Side-chain requirements of a nanobody directed at a hemerythrin-like protein

A surface that mixes exposed hydrocarbon with charged groups poses a double problem: a binder must cover the nonpolar side chains while compensating any polar group that it strips of water. The site examined here, on a bacterial hemerythrin-like domain-containing protein, was of this kind. All structures and binding outcomes described below were computed, and none was measured.

Target sequence: MALKWKEQYSTGVWWQDKQHKELFDRLGMLLDALEHSRVREDISTLFEYLESYAIRHFSSEEASMERTGYSGRRAHSGEHRRFLQELAALKSEFEEAATLALIIKVQRQLAEWFVSHIGNMDKSLGAFLRAQEAKHEAVVNC

Starting nanobody: QVQLVESGGGLVQAGGSLRLSCAASGSISSIKNAGWYRQAPGKQRELVAAIISGDRLLYADSVKGRFTLSRDNAKNTVYLQMNSLKPEDTAVYYCNVIDGGEYWGQGTQVTVSS

Backbone model:
């Protein structure tokens, strides 16, 4: 299943949507490289890029949750840590061997997880942030 | 709980063709993730061809254009058609299927003589 951005993934928060699209791109590039047996060094670099983008995105969400007092912060941050742990484990597995099993794990444990994470957690955060922004705009424009 | 039986290996002259078969039996629904690996003496096992999620095909650069992977889900069988064989294709070929678990065949020898 090809990983593609869909409108249904939008949270309505512009920086979340932008960063989510960037992560979709990085996941897609990694899967494509694995599926086309590209050189090992290039694939290792794609793992590092994905990790860097994920850390930046998760940090943005976690800072937003802390700043606003979002009640779901602990559970949401726990999911972020699990993703980074899975990513590191898959990178280590790749350094030993590029296999069909690894490609399937990247699809299921990273790509499919990310789609589910958006729907279950990022949209809830997005709805909360949009409500906070609407309240703030109403006050400021008076 | 899944068993894989490879067949179709043997001795063939350079430029010849062989067709490997991997028949899956046991508790398997359909073959969506399957691949062929090969291991030459003194070398690491390498992925040669795979079908991913039932629809995407992967081939190693060394075999692209010469090998074709296909499947028959009615028979739970994956095939590797090997054309224009070269002596460097000589190896034990292993079938791998991922369906809830990871399963391997015992391997089939392919020998390409010059």
């Amino acid at each position: 299943m090809a990983l593609k951005w869909k409108e249904q993934y939008s949270t309505g928060v512009w920086w979340q949507d932008k960063q989510h699209k960037e992560l979709f791109d990085r996941l897609g590039m990694l899967l494509d490289a694995l599926e086309h047996s590209r050189v090992r060094e290039d694939i290792s670099t794609l793992f590092e890029y994905l990790e860097s983008y994920a850390i930046r995105h998760f940090s943005s969400e976690e800072a937003s949750m802390e700043r606003t007092g979002y009640s779901g912060r602990r559970a949401h941050s726990g999911e972020h840590r699990r993703f980074l742990q899975e990513l590191a484990a898959l990178k280590s597995e790749f350094e030993e061997a590029a296999t069909l099993a690894l490609i399937i794990k990247v699809q299921r444990q990273l790509a499919e997880w990310f789609v589910s994470h958006i729907g279950n957690m990022d949209k809830s955060l997005g709805a909360f942030l949009r409500a906070q922004e609407a309240k703030h705009e109403a006050v400021v424009n008076c | 709980q899944v068993q894989l039986v490879e067949s179709g290996g043997g001795l063939v002259q350079a430029g010849g063709s062989l067709r490997l078969s991997c028949a899956a039996s046991g508790s398997i629904s359909s073959i969506k993730n399957a691949g062929w690996y090969r291991q030459a003496p003194g070398k690491q096992r390498e992925l040669v061809a795979a079908i991913i999620s039932g629809d995407r095909l992967l081939y190693a650069d060394s075999v692209k254009g010469r090998f074709t992977l296909s499947r028959d889900n009615a028979k739970n069988t994956v095939y590797l058609q090997m054309n224009s064989l070269k002596p460097e294709d000589t190896a034990v070929y292993y079938c791998n299927v991922i369906d809830g678990g990871e399963y391997w065949g015992q391997g089939t020898q392919v020998t390409v003589s010059s």

Residues were numbered sequentially along each chain, without an antibody convention. In the starting model, binder A50 and I98 lay against target L100, whose backbone formed a hydrogen bond with binder Y37. Binder I52, R56 and L58 gathered around target E35. Every edit was made in the binder, and each design was compared with the best one so far, termed the reference.

1. The first design combined R56->I + Y59->F in CDR2. R56 had formed a salt bridge with target E35 and a hydrogen bond to the backbone of target M1, whereas Y59 had no stable contact. The prediction flagged the pair as probably looser than the reference. No reliable binding geometry emerged. Isoleucine cannot supply arginine's polar bonds, a plausible cause, although the edits were not separated.

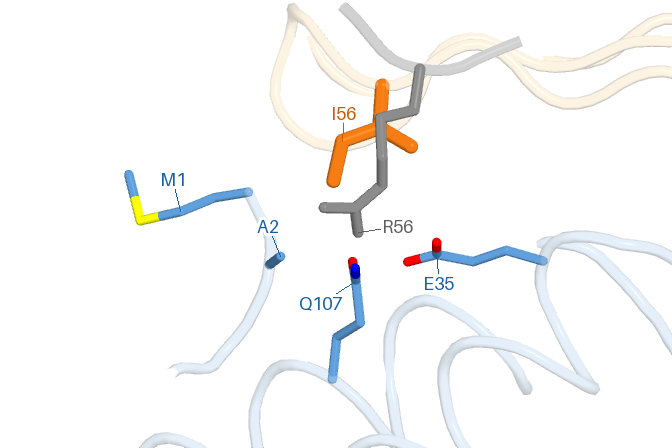
R56->I near target M1, E35 and Q107, with the old side chain gray, the new one orange and target residues blue. In every panel, a dashed line is a polar contact in that particular model; the text follows the consensus of the predictions, so the two can differ.

2. I98->H altered a CDR3 residue that had rested on target L100 and A101. The computed consequence for complex formation was a loss. The binder could not be placed with confidence, and a polar imidazole may have suited this aliphatic patch poorly.

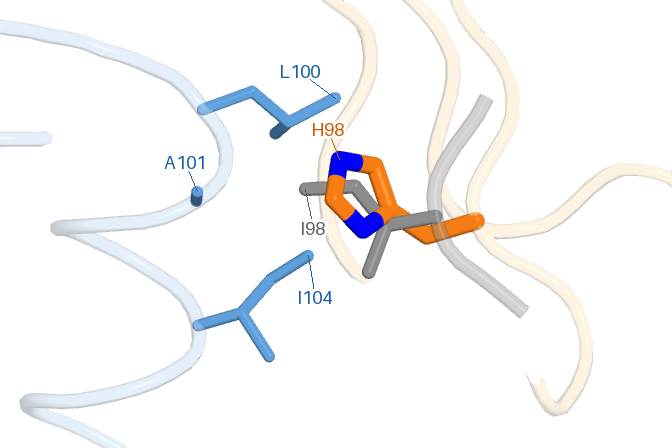
I98->H beside target L100, A101 and I104.

3. L58->Y introduced an aromatic ring where a CDR2 leucine had lain against target E35. In the model, the edit seemed to diminish affinity. The arrangement of the complex became uncertain, perhaps because the ring was too bulky for this position.

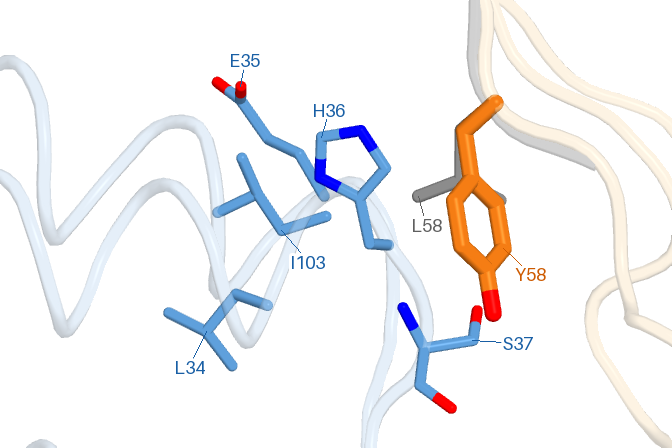
L58->Y, superimposed on the earlier design's pose, near target E35, S37 and I103.

4. L58->Y + I98->L changed both the leucine adjoining target E35 and the isoleucine covering target L100 and A101. Predicted affinity was lower than that of the reference. No dependable contacts could be assigned, and since the tyrosine had been unfavorable alone, the effect of leucine at 98 remained unknown.

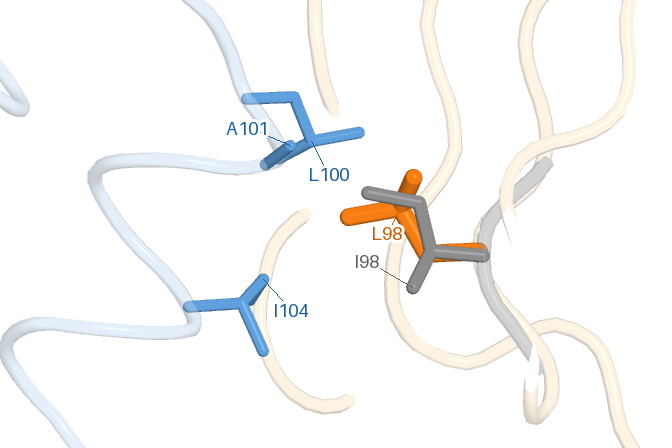
I98->L, superimposed on the earlier design's pose, beside target L100, A101 and I104.

5. R56->N placed a short, neutral amide where arginine had reached target M1 and E35. The prediction marked this design as probably a weaker binder. Its orientation on the target was unresolved. Asparagine can form hydrogen bonds, but it may have lacked the reach to make them here.

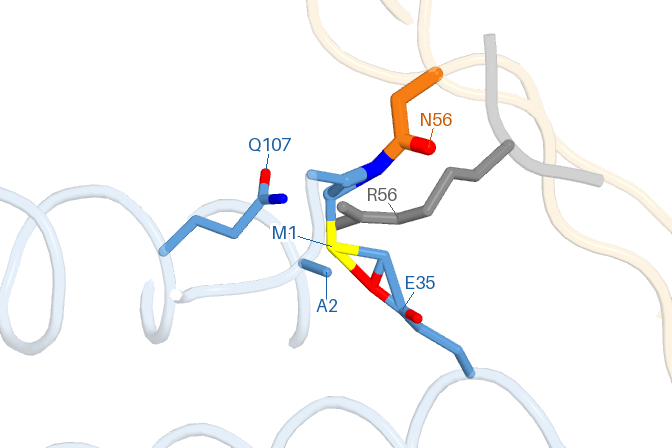
R56->N with target M1, A2 and E35.

6. R56->F + N96->Y put aromatic rings in place of the arginine bonded to target M1 and E35 and a CDR3 asparagine that had grazed target L100. The modelled result was a loss in complex formation. With no credible docking, the cause could have been the missing polar groups at 56, the added bulk at 96, or both.

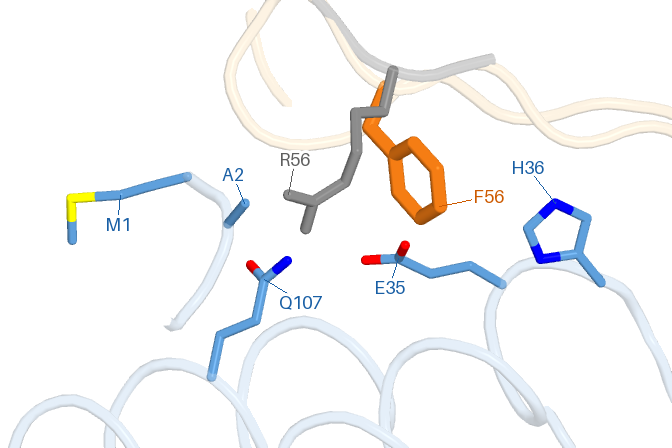
R56->F, overlaid on the earlier design's pose, near target M1, E35 and H36.

7. G35->A + L58->I added a methyl group to a CDR1 glycine that had scarcely reached target L100 and moved the branch point of the residue against target E35. The pair seemed to enhance predicted affinity greatly, and this design became the reference. Binder A35 now pressed against target L100, while I58 kept the contact with target E35. The methyl may have filled a gap, and the β-branched isoleucine may have steadied its strand, but this comparison could not apportion the credit.

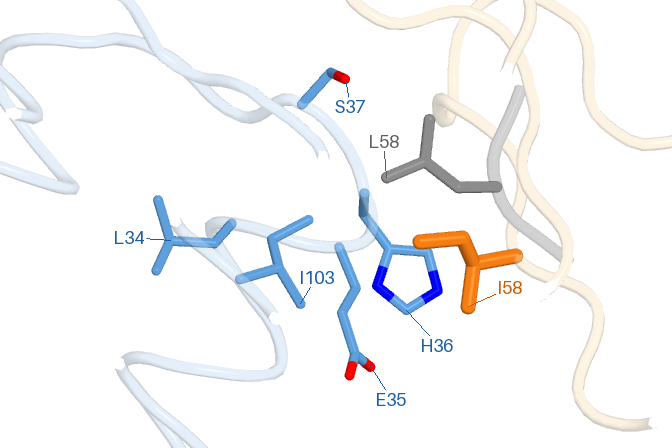
L58->I among target L34, E35, S37 and I103.

8. R56->M + Y59->Q was applied to the new reference, in which R56 lay against target M1 and paired with target E35, while Y59 brushed target E35 and H36. Computed affinity was far lower. M56 touched target E35 without a salt bridge, Q59 only skimmed target H36, and binder A50 lost its contact with target L100. Nonpolar contact at 56 was probably a poor substitute for polar bonding, though Q59 may have contributed.

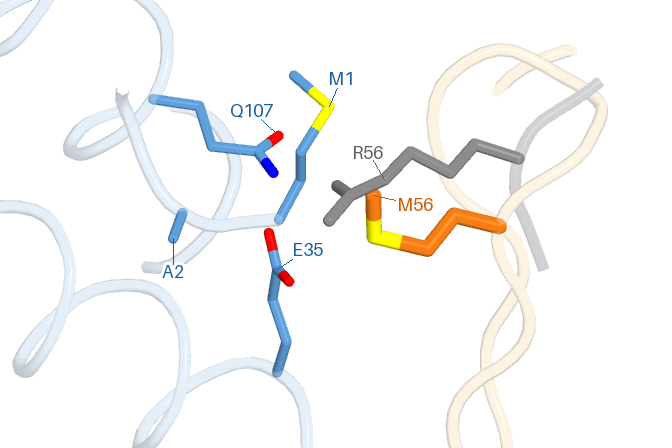
R56->M near target M1, E35 and Q107.

9. R56->I + I58->W replaced the arginine engaging target M1 and E35 and the isoleucine resting on that same glutamate. The prediction flagged the design as probably much looser than the reference. I56 met target E35, and W58 spread across target E35, S37 and I103 while hydrogen bonding to the backbone of target L34. Elsewhere, binder L47 traded its backbone bond to target S37 for contact with T99, and binder S53 gained a bond to target Q107. Binder A50 and I52 both left target L100, with I52 now meeting target I103. The indole may have shifted the interface, and its new contacts apparently did not offset the losses, the salt bridge among them.

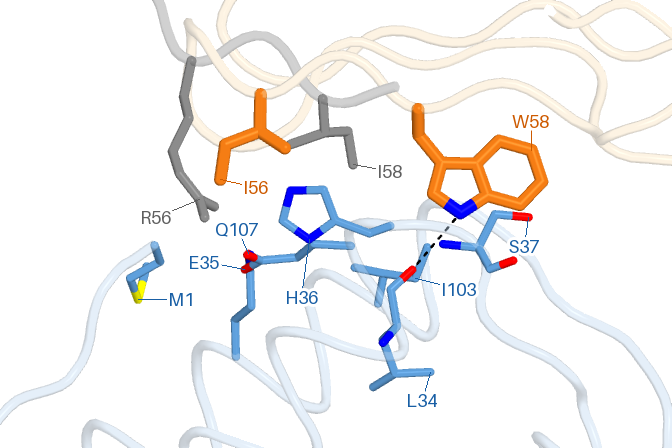
R56->I + I58->W with target M1, L34, E35, S37 and I103.

10. A35->G + I58->F removed the methyl touching target L100 and set a ring where isoleucine had met target E35. The predicted consequence for complex formation was a large loss. No trustworthy pose remained, consistent with a reopened gap at binder position 35, crowding at 58, or both.

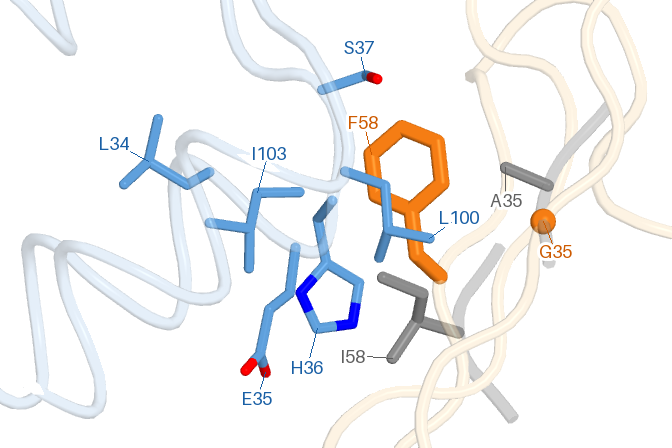
A35->G + I58->F near target E35, L100 and I103.

11. R56->Y exchanged the arginine that lay on target M1 and formed a salt bridge with target E35 for a neutral phenol. The edit appeared to enhance modelled affinity and was carried into the reference. Y56 packed against both residues and hydrogen bonded to target E35 and the backbone of target M1. A positive charge was therefore dispensable. Tyrosine probably offered sufficient reach and a polar tip on a broader, less flexible side chain.

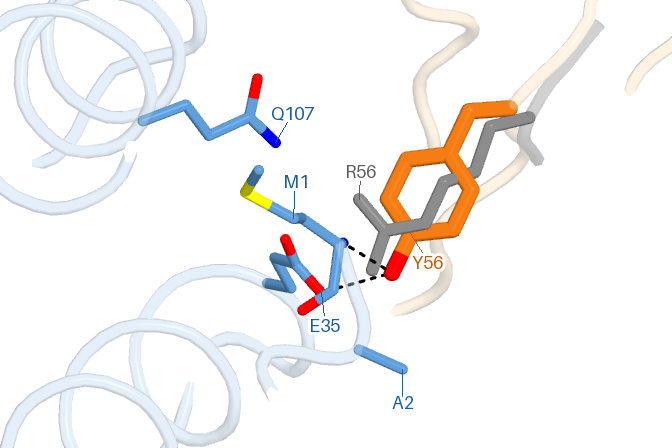
R56->Y beside target M1, A2 and E35.

12. A34->G trimmed a CDR1 residue in only marginal contact with target L100. Predicted affinity was similar to that of the reference, which was retained. G34 remained just as peripheral, suggesting that this methyl contributed little to the interface.

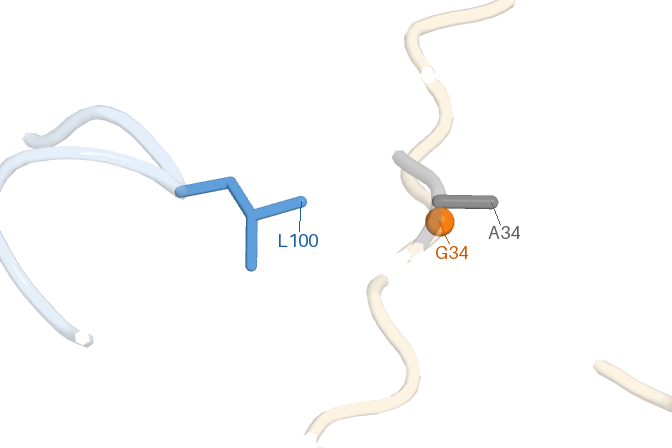
A34->G next to target L100.

13. Y56->G removed the side chain that had packed against and hydrogen bonded to target M1 and E35. The calculation marked this design as probably far looser. The complex had no well-defined geometry, presumably because glycine replaced none of those interactions and may also have made CDR2 more mobile.

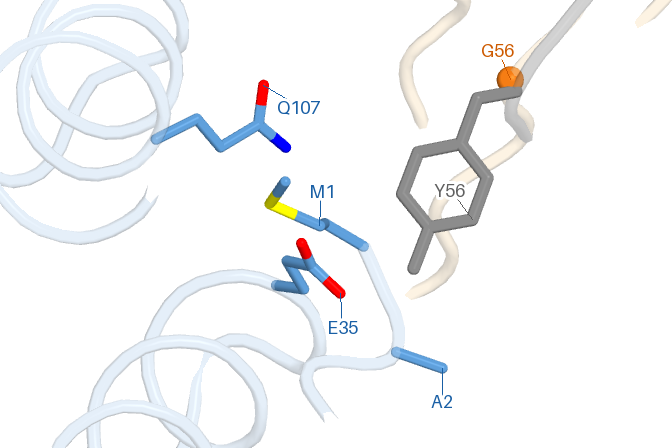
Y56->G, superimposed on the earlier design's pose, near target M1 and E35.

14. Y56->R + I58->L restored the starting residues where tyrosine had engaged target M1 and E35 and isoleucine had adjoined that glutamate. The computed effect on complex formation was a loss. R56 touched target M1 and recovered its salt bridge, L58 met target E35 and I103, and binder I52 also reached target I103. The result agreed with the preference for tyrosine in design 11 and left the separate effect of leucine unsettled.

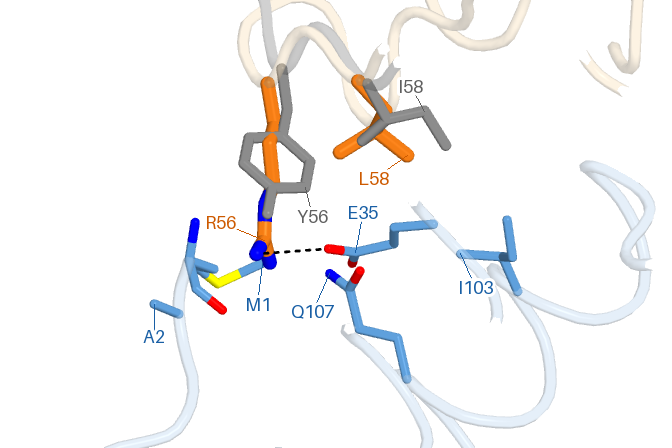
Y56->R + I58->L with target M1, E35 and I103.

15. A50->L + I58->R enlarged a CDR2 alanine lying against target L100 and put a positive charge where isoleucine had touched target E35. The pair seemed to diminish predicted affinity sharply. The binder was not reliably positioned, so no new salt bridge could be established. Leucine may have crowded target L100, or arginine may have fitted poorly in the space of a compact aliphatic residue.

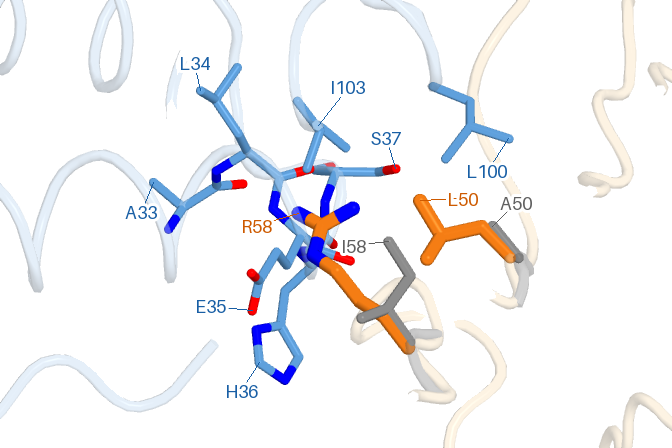
A50->L + I58->R, overlaid on the earlier design's pose, near target E35, L100 and I103.

16. Y56->D + Y59->I changed the tyrosine bonded to target M1 and E35 and the one that lightly touched target E35 and H36. Expected affinity was far lower than that of the reference. The model gave no convincing arrangement. A short carboxylate would probably both miss tyrosine's contacts and repel target E35, although I59 could have shared responsibility.

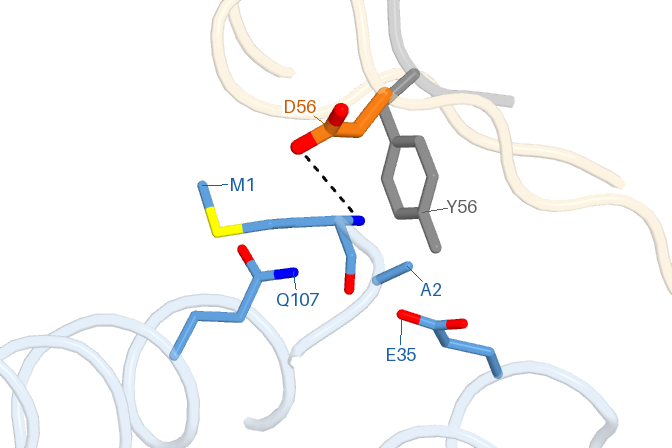
Y56->D beside target M1, E35 and Q107.

17. A50->G + S53->D removed a methyl resting on target L100 and placed an acid at a CDR2 position with no persistent contact in the reference. The prediction flagged the pair as probably tighter, and both edits were kept. D53 formed a salt bridge with target R108, G50 retained only a glancing contact with target L100, and binder I52 gained contact with target I104. The new charge pair was a plausible cause, but glycine might also have let the surfaces settle closer, and neither edit was examined alone.

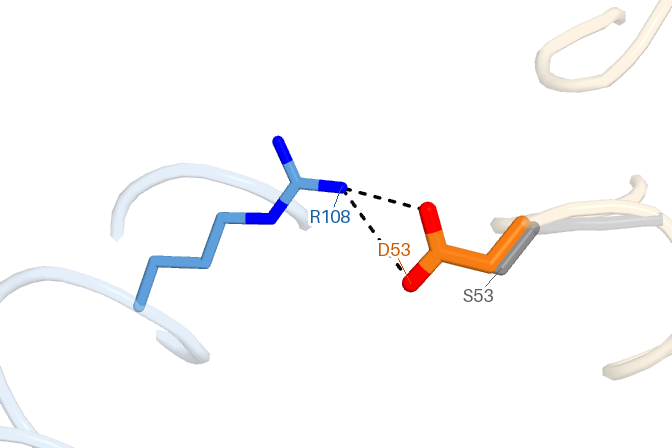
S53->D with target R108.

Design 17 was the best overall, carrying G35->A + A50->G + S53->D + R56->Y + L58->I. It was predicted to bind far better than the starting nanobody, and its interface was modelled with confidence.

Final nanobody: QVQLVESGGGLVQAGGSLRLSCAASGSISSIKNAAWYRQAPGKQRELVAGIIDGDYLIYADSVKGRFTLSRDNAKNTVYLQMNSLKPEDTAVYYCNVIDGGEYWGQGTQVTVSS

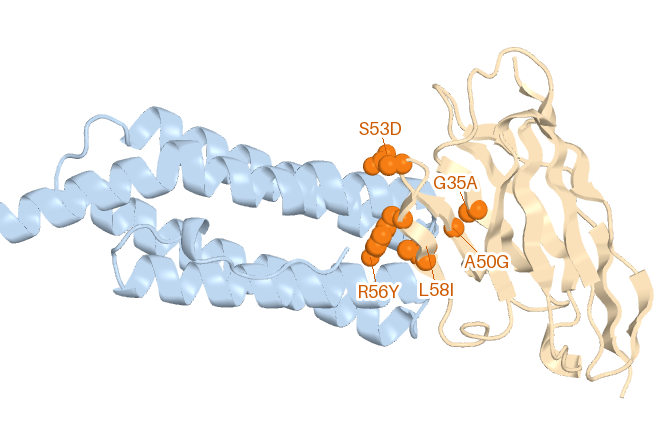
The whole final complex, with the target pale blue, the binder pale orange and side chains that differ from the start as orange spheres.

Taken together, the predictions favored close nonpolar coverage of the target helix bearing L100, A101 and I104, supplied by binder A35, I52 and I98, with N33 alongside. Around target E35, they favored tyrosine at binder position 56, with its reach and hydrogen-bonding tip, and a compact aliphatic residue at 58. An acid at binder position 53, facing target R108, was favored in combination with glycine at 50. Unedited framework residues completed the modelled interface: binder Y37 met target T99 and L100, binder L47 met target S37, and binder D61 engaged target H36 and R38.

The predictions disfavored asparagine or glycine at binder position 56, tyrosine at 58 and histidine at 98, each examined alone. On the weaker evidence of combined edits, they also disfavored acidic or purely hydrophobic residues at 56, other aromatics or arginine at 58, and added bulk at 50 or 96.